Designing a minibinder against a DUF3151 domain-containing protein

The target is a DUF3151 domain-containing protein from Actinomycetes: MESYAYARTGYHRGLDALRRSGWKGHGPVPWEHEPNRGFLRALHALARAAQAIGEQDEYERCTQFLKDSSPAAAQTLG

The starting binder is: QNNEEPGEVEKLLELAIEALIDYAEDVAESGDPEAIKQAIEQIIEFLELFRKIIERLARRIRKLRKKKQD

Co-folded model of the target and the binder:
């Protein structure tokens, strides 16, 4: 597991890519260029795990959390 | 769909944690106090859900082991 010092470079590159892509800070962000893609992938994997073990309440919470974070990601993922 | 093997669920949980760590690293890198605060709140809620799912998986594994003991 890499140190938090390395995390600073990854975030900066992700945010710069968003600005370079022409995103204006409002409206839907394309799923591929989301600055929080890591979180969205984490949340999607967690939702799949909850579904697999029949944890309906947690699945619904994860799914709603995903929708609140990125409606485009929720539609694409599932 | 709750018929997945426990090993498959463990893989999903590992992927989820790895992705969460990548996100936390990205946010810490920003140095932006508001982004960091928001990420902490997101991560706390994520971990609450994660712990509930882990507990359910642990219960499922205990039931399988008890059944083998019978």
């Amino acid at each position: 597991m890499e140190s938090y010092a390395y995390a600073r470079t990854g975030y900066h590159r992700g945010l710069d890519a968003l600005r370079r892509s022409g995103w204006k800070g409002h409206g839907p962000v394309p799923w591929e260029h989301e600055p929080n893609r890591g979180f969205l992938r984490a949340l999607h994997a967690l939702a799949r795990a909850a579904q697999a073990i029949g944890e309906q309440d947690e699945y619904e919470r994860c799914t709603q959390f995903l929708k609140d974070s990125s409606p485009a990601a929720a539609q694409t993922l599932g | 769909q709750n018929n997945e093997e426990p090993g498959e669920v463990e893989k999903l949980l590992e992927l989820a944690i790895e992705a969460l760590i990548d996100y936390a690293e990205d946010v810490a890198e920003s140095g932006d106090p508001e982004a960091i605060k928001q990420a902490i709140e997101q991560i706390i809620e994520f971990l609450e859900l994660f712990r509930k799912i882990i507990e359910r998986l642990a219960r499922r594994i205990r039931k399988l082991r008890k059944k083998k003991q019978d």

All structures and binding effects described here are computed predictions, and nothing has been measured.

1. What happens with I21F and V27Y, which enlarge two residues of the binder's first helix that have no lasting contact with the target? Predicted binding is weaker, and the starting design remains the current lead. The variant cannot be placed reliably on the target, so contacts offer no explanation.

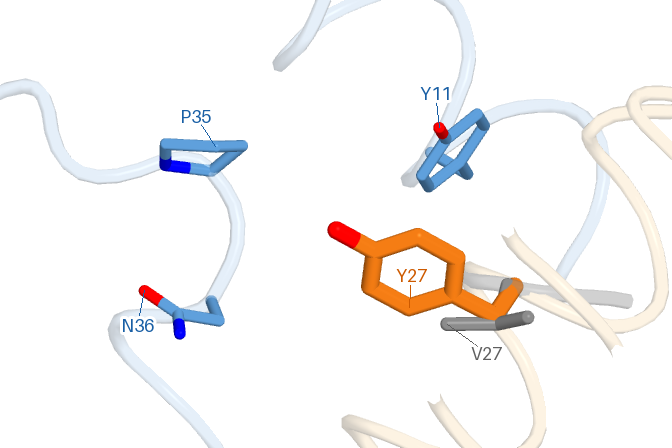
V27Y near target Y11, P35 and N36, with the old side chain gray, the new one orange and target residues blue. Each close-up shows one of several predicted models, with close polar atoms joined by dashes; the discussion ignores those that don't recur across predictions.

2. Can a leucine and a phenylalanine trade places through L20F and F46L, when binder L20 touches target F39 and binder F46 lies against target F39, A42, L43 and L46? The predicted effect is negative, and the swap is dropped. No dependable complex emerges; perhaps this hydrophobic patch is sensitive to where the ring sits.

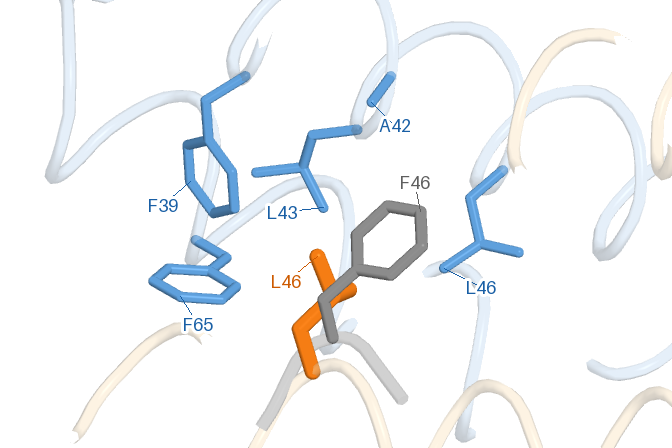
F46L beside target F39, A42, L43 and L46.

3. What about Q1E, V9G and L20N, where Q1 grazes target Q51, A52 and I53, V9 rests on target A49 and I53, and L20 meets target F39? Predicted binding is reduced, so the current lead stays. The variant's position is uncertain. Glycine may loosen the first helix, and polar asparagine may be a poor partner for the target's ring.

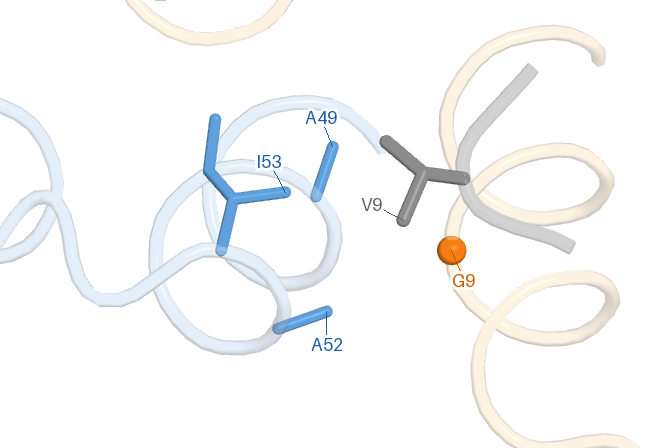
V9G beside target A49, A52 and I53.

4. How do A19D, P33G and E41G fare, given that A19 touches target R41 and A42 while the other two, in the second helix, have no regular target partner? The combination is computed to be favorable and becomes the current lead. The binder shifts: D19 meets target G38 and A42, G41 skims target W23, K24 and G25, and G33 stays clear. Binder Q42 and E45 gain target G25 and H26, respectively, while binder E4 eases off target A52. A closer fit to the target loop around H26 may be the benefit, though no single change can be credited.

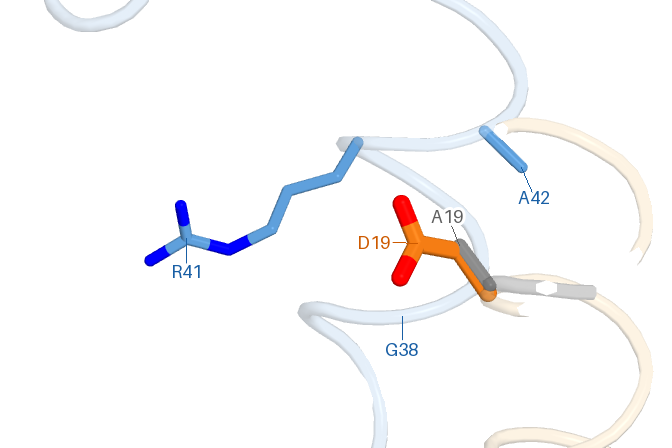
A19D with target G38, R41 and A42.

5. What follows from Y23W and K37E, when binder Y23 lies against target N36, G38 and F39, and binder K37 against the target's own W23? Predicted binding is stronger, and both changes are kept. The new tryptophan has the same partners as the tyrosine, and E37 makes no lasting contact. Binder Q42 loses target G25, and binder F46 loses target F39. The larger ring may cover its site better, but the contacts do not settle the reason.

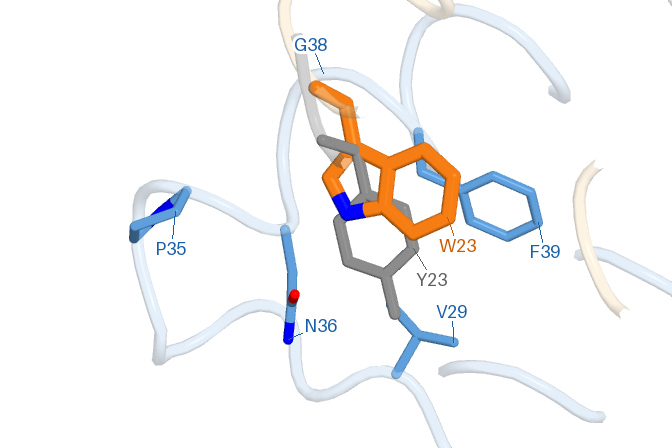
Binder Y23W with target N36, G38 and F39.

6. Do E37D and L57K matter, when E37 is clear of the target and L57 only brushes target I53? Predicted binding is much weaker, and neither is kept. D37 just reaches target W23 and K57 still brushes target I53, which hardly explains the loss. Aspartate's low helix preference could contribute, as could a charge replacing a hydrophobic side chain.

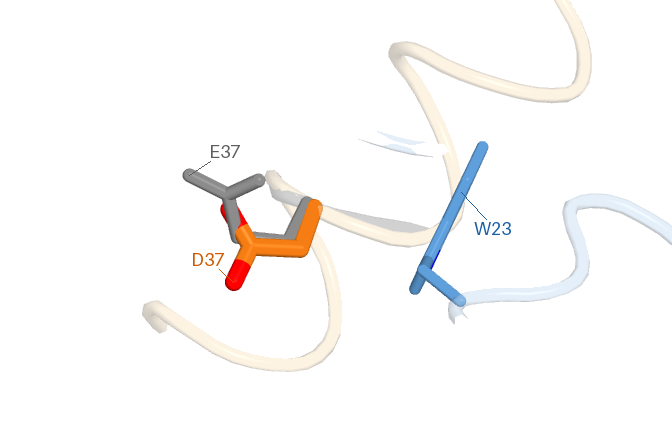
E37D near target W23.

7. Suppose E4D shortens a loop residue that grazes target A52, while F46L removes the ring lying on target A42, L43 and L46: what then? The predicted effect is strongly negative, and the current lead stands. No reliable binding arrangement is found. Both trials with F46L have now fared poorly, suggesting that leucine cannot fill the ring's space, although neither tests it alone.

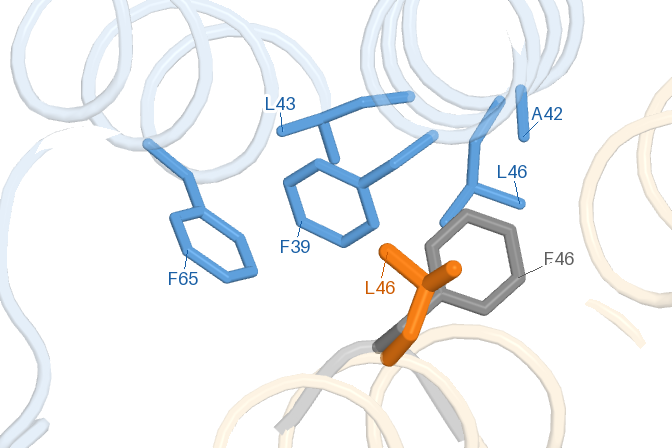
F46L among target F39, A42, L43, L46 and F65.

8. What does extra length do in L12M and D19E, where L12 contacts target R48 and A49, and D19 contacts target G38 and A42? Predicted binding is essentially unchanged, so the current lead is retained. M12 adds target A52, and E19 adds a salt bridge to target R41. The cost of ordering more flexible side chains may offset these gains.

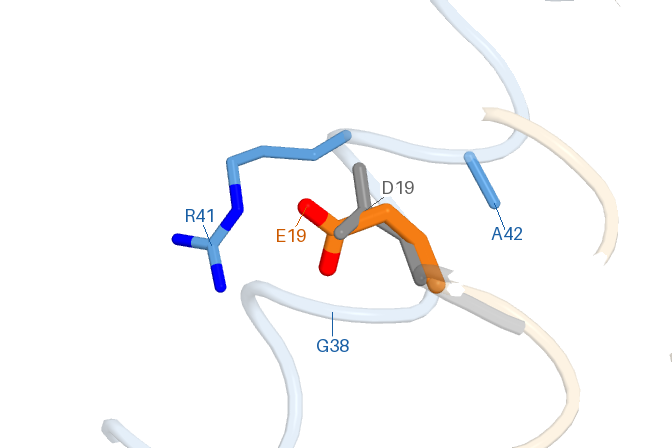
D19E with target G38, R41 and A42.

9. And what do smaller polar side chains do in D26S and Q42N, where D26 lightly touches target P35 and Q42 leans on target F39? Predicted binding is improved, and the pair is carried forward. S26 remains at the edge of target P35. N42 keeps target F39, adds target H26 and hydrogen bonds to the backbone of target G27. Binder W23 gains target V29 and a hydrogen bond to target N36, and binder F46 regains target F39. The shorter amide plausibly suits the target loop, though S26 may also contribute.

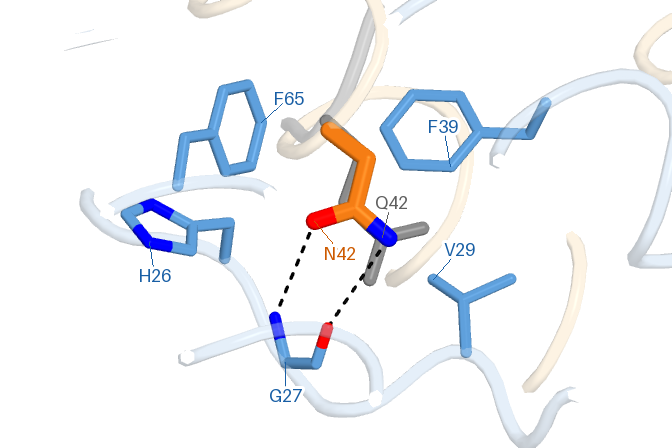
Q42N beside target H26, G27 and F39.

10. What comes of W23G, E37H and L47F, when binder W23 covers target V29, N36, G38 and F39, E37 skims target W23, and L47 touches target Y11? The set is computed to be highly unfavorable and is discarded. The binder no longer has a trustworthy placement. Losing the tryptophan's surface and hydrogen bond is a likely cause, but the other changes cannot be excluded.

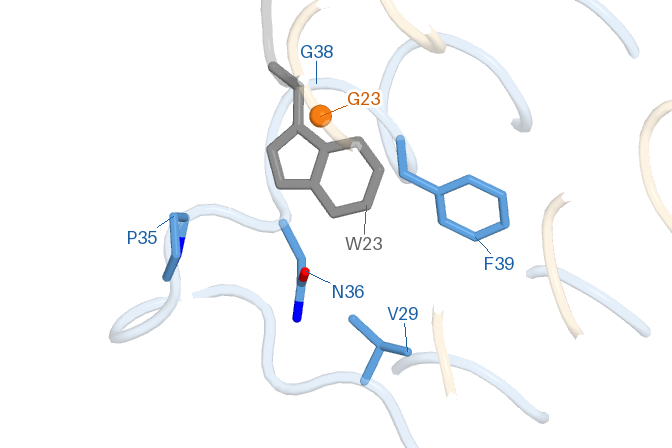
Binder W23G with target V29, N36, G38 and F39.

11. How does the design respond to V9A and D70Q, with V9 against target A49 and I53 and the terminal D70 away from the interface? The predicted effect is positive, making this the current lead. A9 keeps only target A49, Q70 stays free, and binder L57 now settles against target I53. Alanine favors a helix, unlike the glycine tried earlier, and its small size may let the binder sit better, though its effect is not isolated.

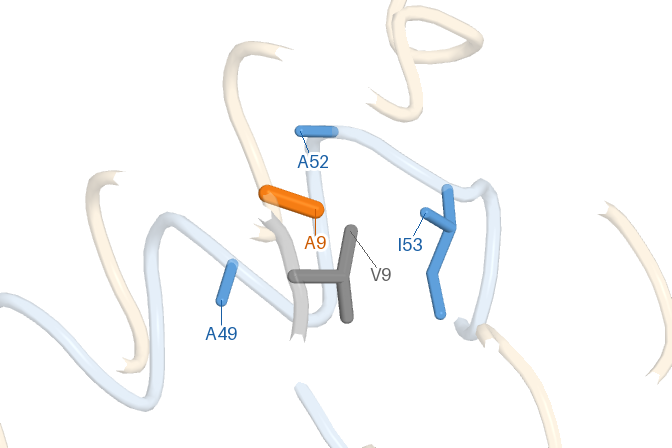
V9A near target A49, A52 and I53.

12. What should we expect from E5N and L13Q, when E5 shares a backbone hydrogen bond with target A52 and L13 rests on target A49? Predicted binding is reduced, and the changes are set aside. N5 preserves the backbone bond and binder E4 gains target I53, but Q13 only grazes target L46 and A49. A polar amide probably suits this nonpolar surface less well than leucine.

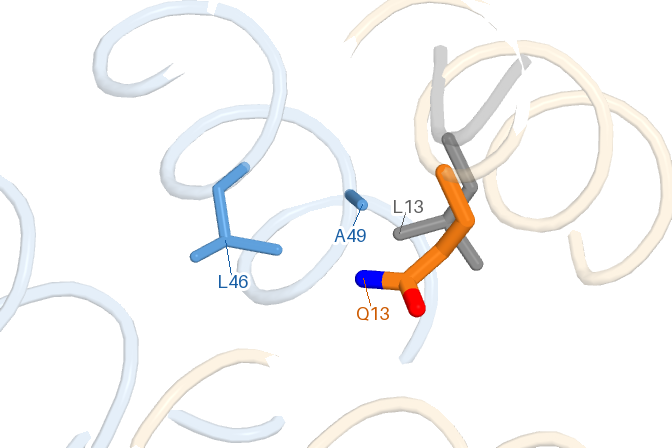
L13Q beside target L46 and A49.

13. Where do F46D and I53V take us, given that F46 contacts target F39, A42, L43 and L46, and binder I53 contacts target L46, A49, A50 and E58? Predicted binding is far weaker, leaving the current lead in place. The modelled complex is too uncertain to show new contacts. Burying a carboxylate in a hydrophobic patch is probably costly, and the smaller valine may add to the loss.

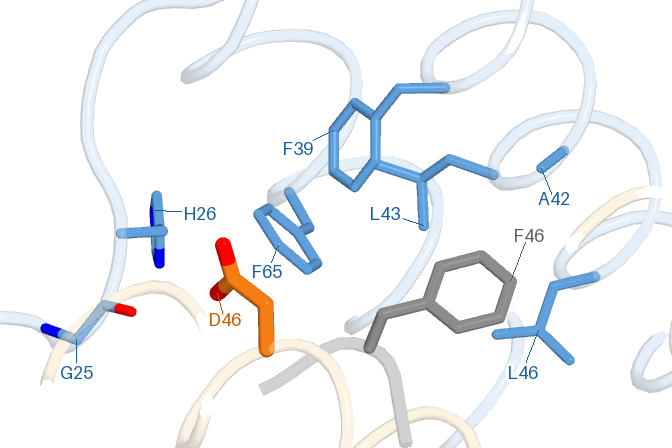
F46D amid target F39, A42, L43 and L46.

14. What do two arginines bring in E48R and K52R, when E48 hydrogen bonds to target Y11 and forms a salt bridge with target R19, and K52 lies on target E58 near target R61? The pair is computed to be favorable and joins the current lead. R52 forms a salt bridge with target E58, though it remains near the like charge of target R61. R48 has no lasting contact, and hydrogen bonds from binder E45 to target H26 and from binder R60 to the backbone of target I53 disappear. The new bridge may help, but with these losses the contacts explain the result only partly.

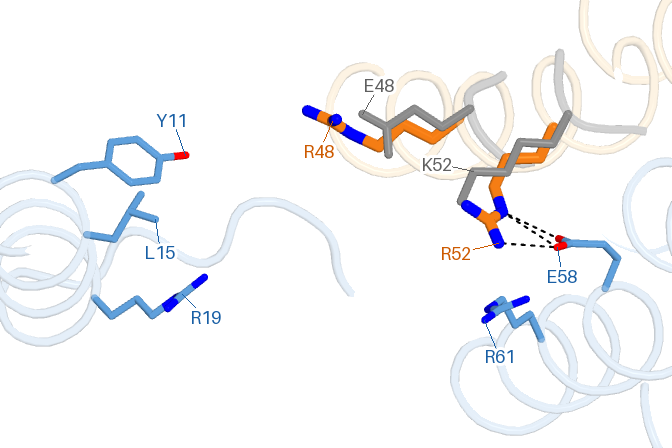
K52R and E48R with target Y11, R19, E58 and R61.

15. How about E5R and F50H, where E5 now only brushes target A52 and F50 sits against target L46? Predicted binding is sharply reduced, and both are rejected. The variant finds no convincing position on the target. Histidine, smaller and more polar, may disrupt the hydrophobic cluster around target L46, although the charge reversal could also matter.

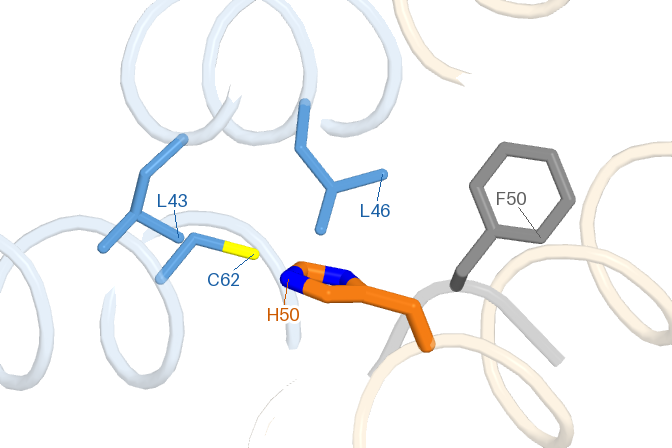
F50H near target L43, L46 and C62.

16. What results from W23F and R56N, when binder W23 lies on target N36, G38 and F39 with a hydrogen bond to N36, and R56 forms a salt bridge with target E55? The predicted effect is negative, so the current lead holds. F23 and N56 keep those neighbors but lose the hydrogen bond and the salt bridge. Binder R60 now pairs with target E55 and bonds to the backbone of target I53, apparently without making up the difference.

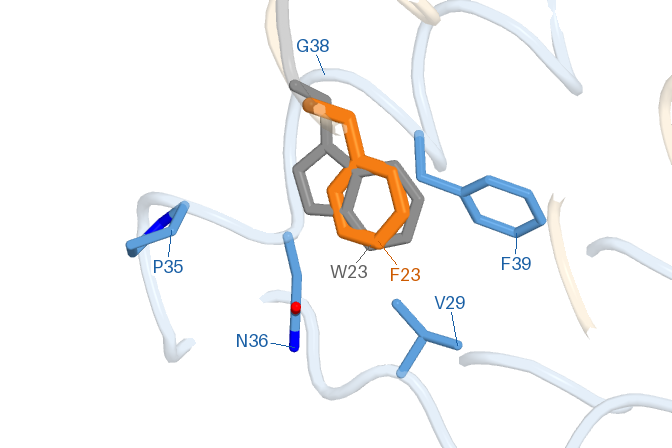
Binder W23F with target N36, G38 and F39.

The best design overall comes from trial 14, and its predicted binding is far stronger than that of the start. It carries V9A, A19D, Y23W, D26S, P33G, K37E, E41G, Q42N, E48R, K52R and D70Q: QNNEEPGEAEKLLELAIEDLIDWAESVAESGDGEAIEQAIGNIIEFLRLFRRIIERLARRIRKLRKKKQQ

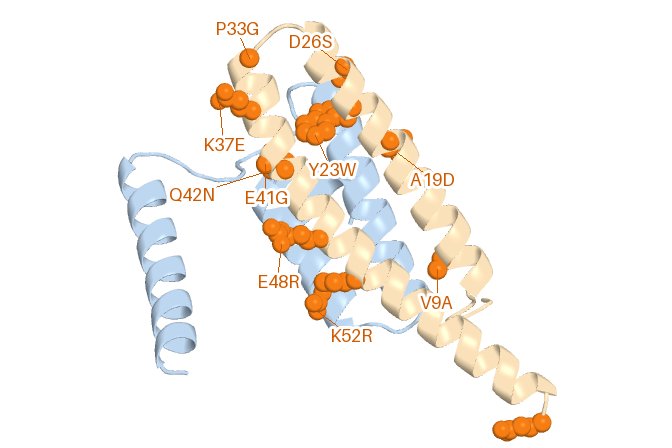
The whole final complex, with the target pale blue, the binder pale orange and side chains that differ from the start as orange spheres.

What, then, does this target want? The predictions favor two helices that cover target F39, A42, L43, L46 and A49 with hydrophobic side chains: phenylalanines at binder positions 46 and 50, leucines at 12, 13 and 20, and isoleucine at 53, with alanine sufficient at 9. At one end, they favor binder W23 hydrogen bonding to target N36 and binder N42 reaching the backbone of target G27. At the other, they favor binder R52 and R56 pairing with target E58 and E55.

Because the changes came in groups, these individual preferences are inferences. Within that limit, the predictions argue against shrinking the rings at binder positions 23 and 46, removing the positive charge at 56, or placing polar or charged side chains at 13, 20, 46, 50 or 57.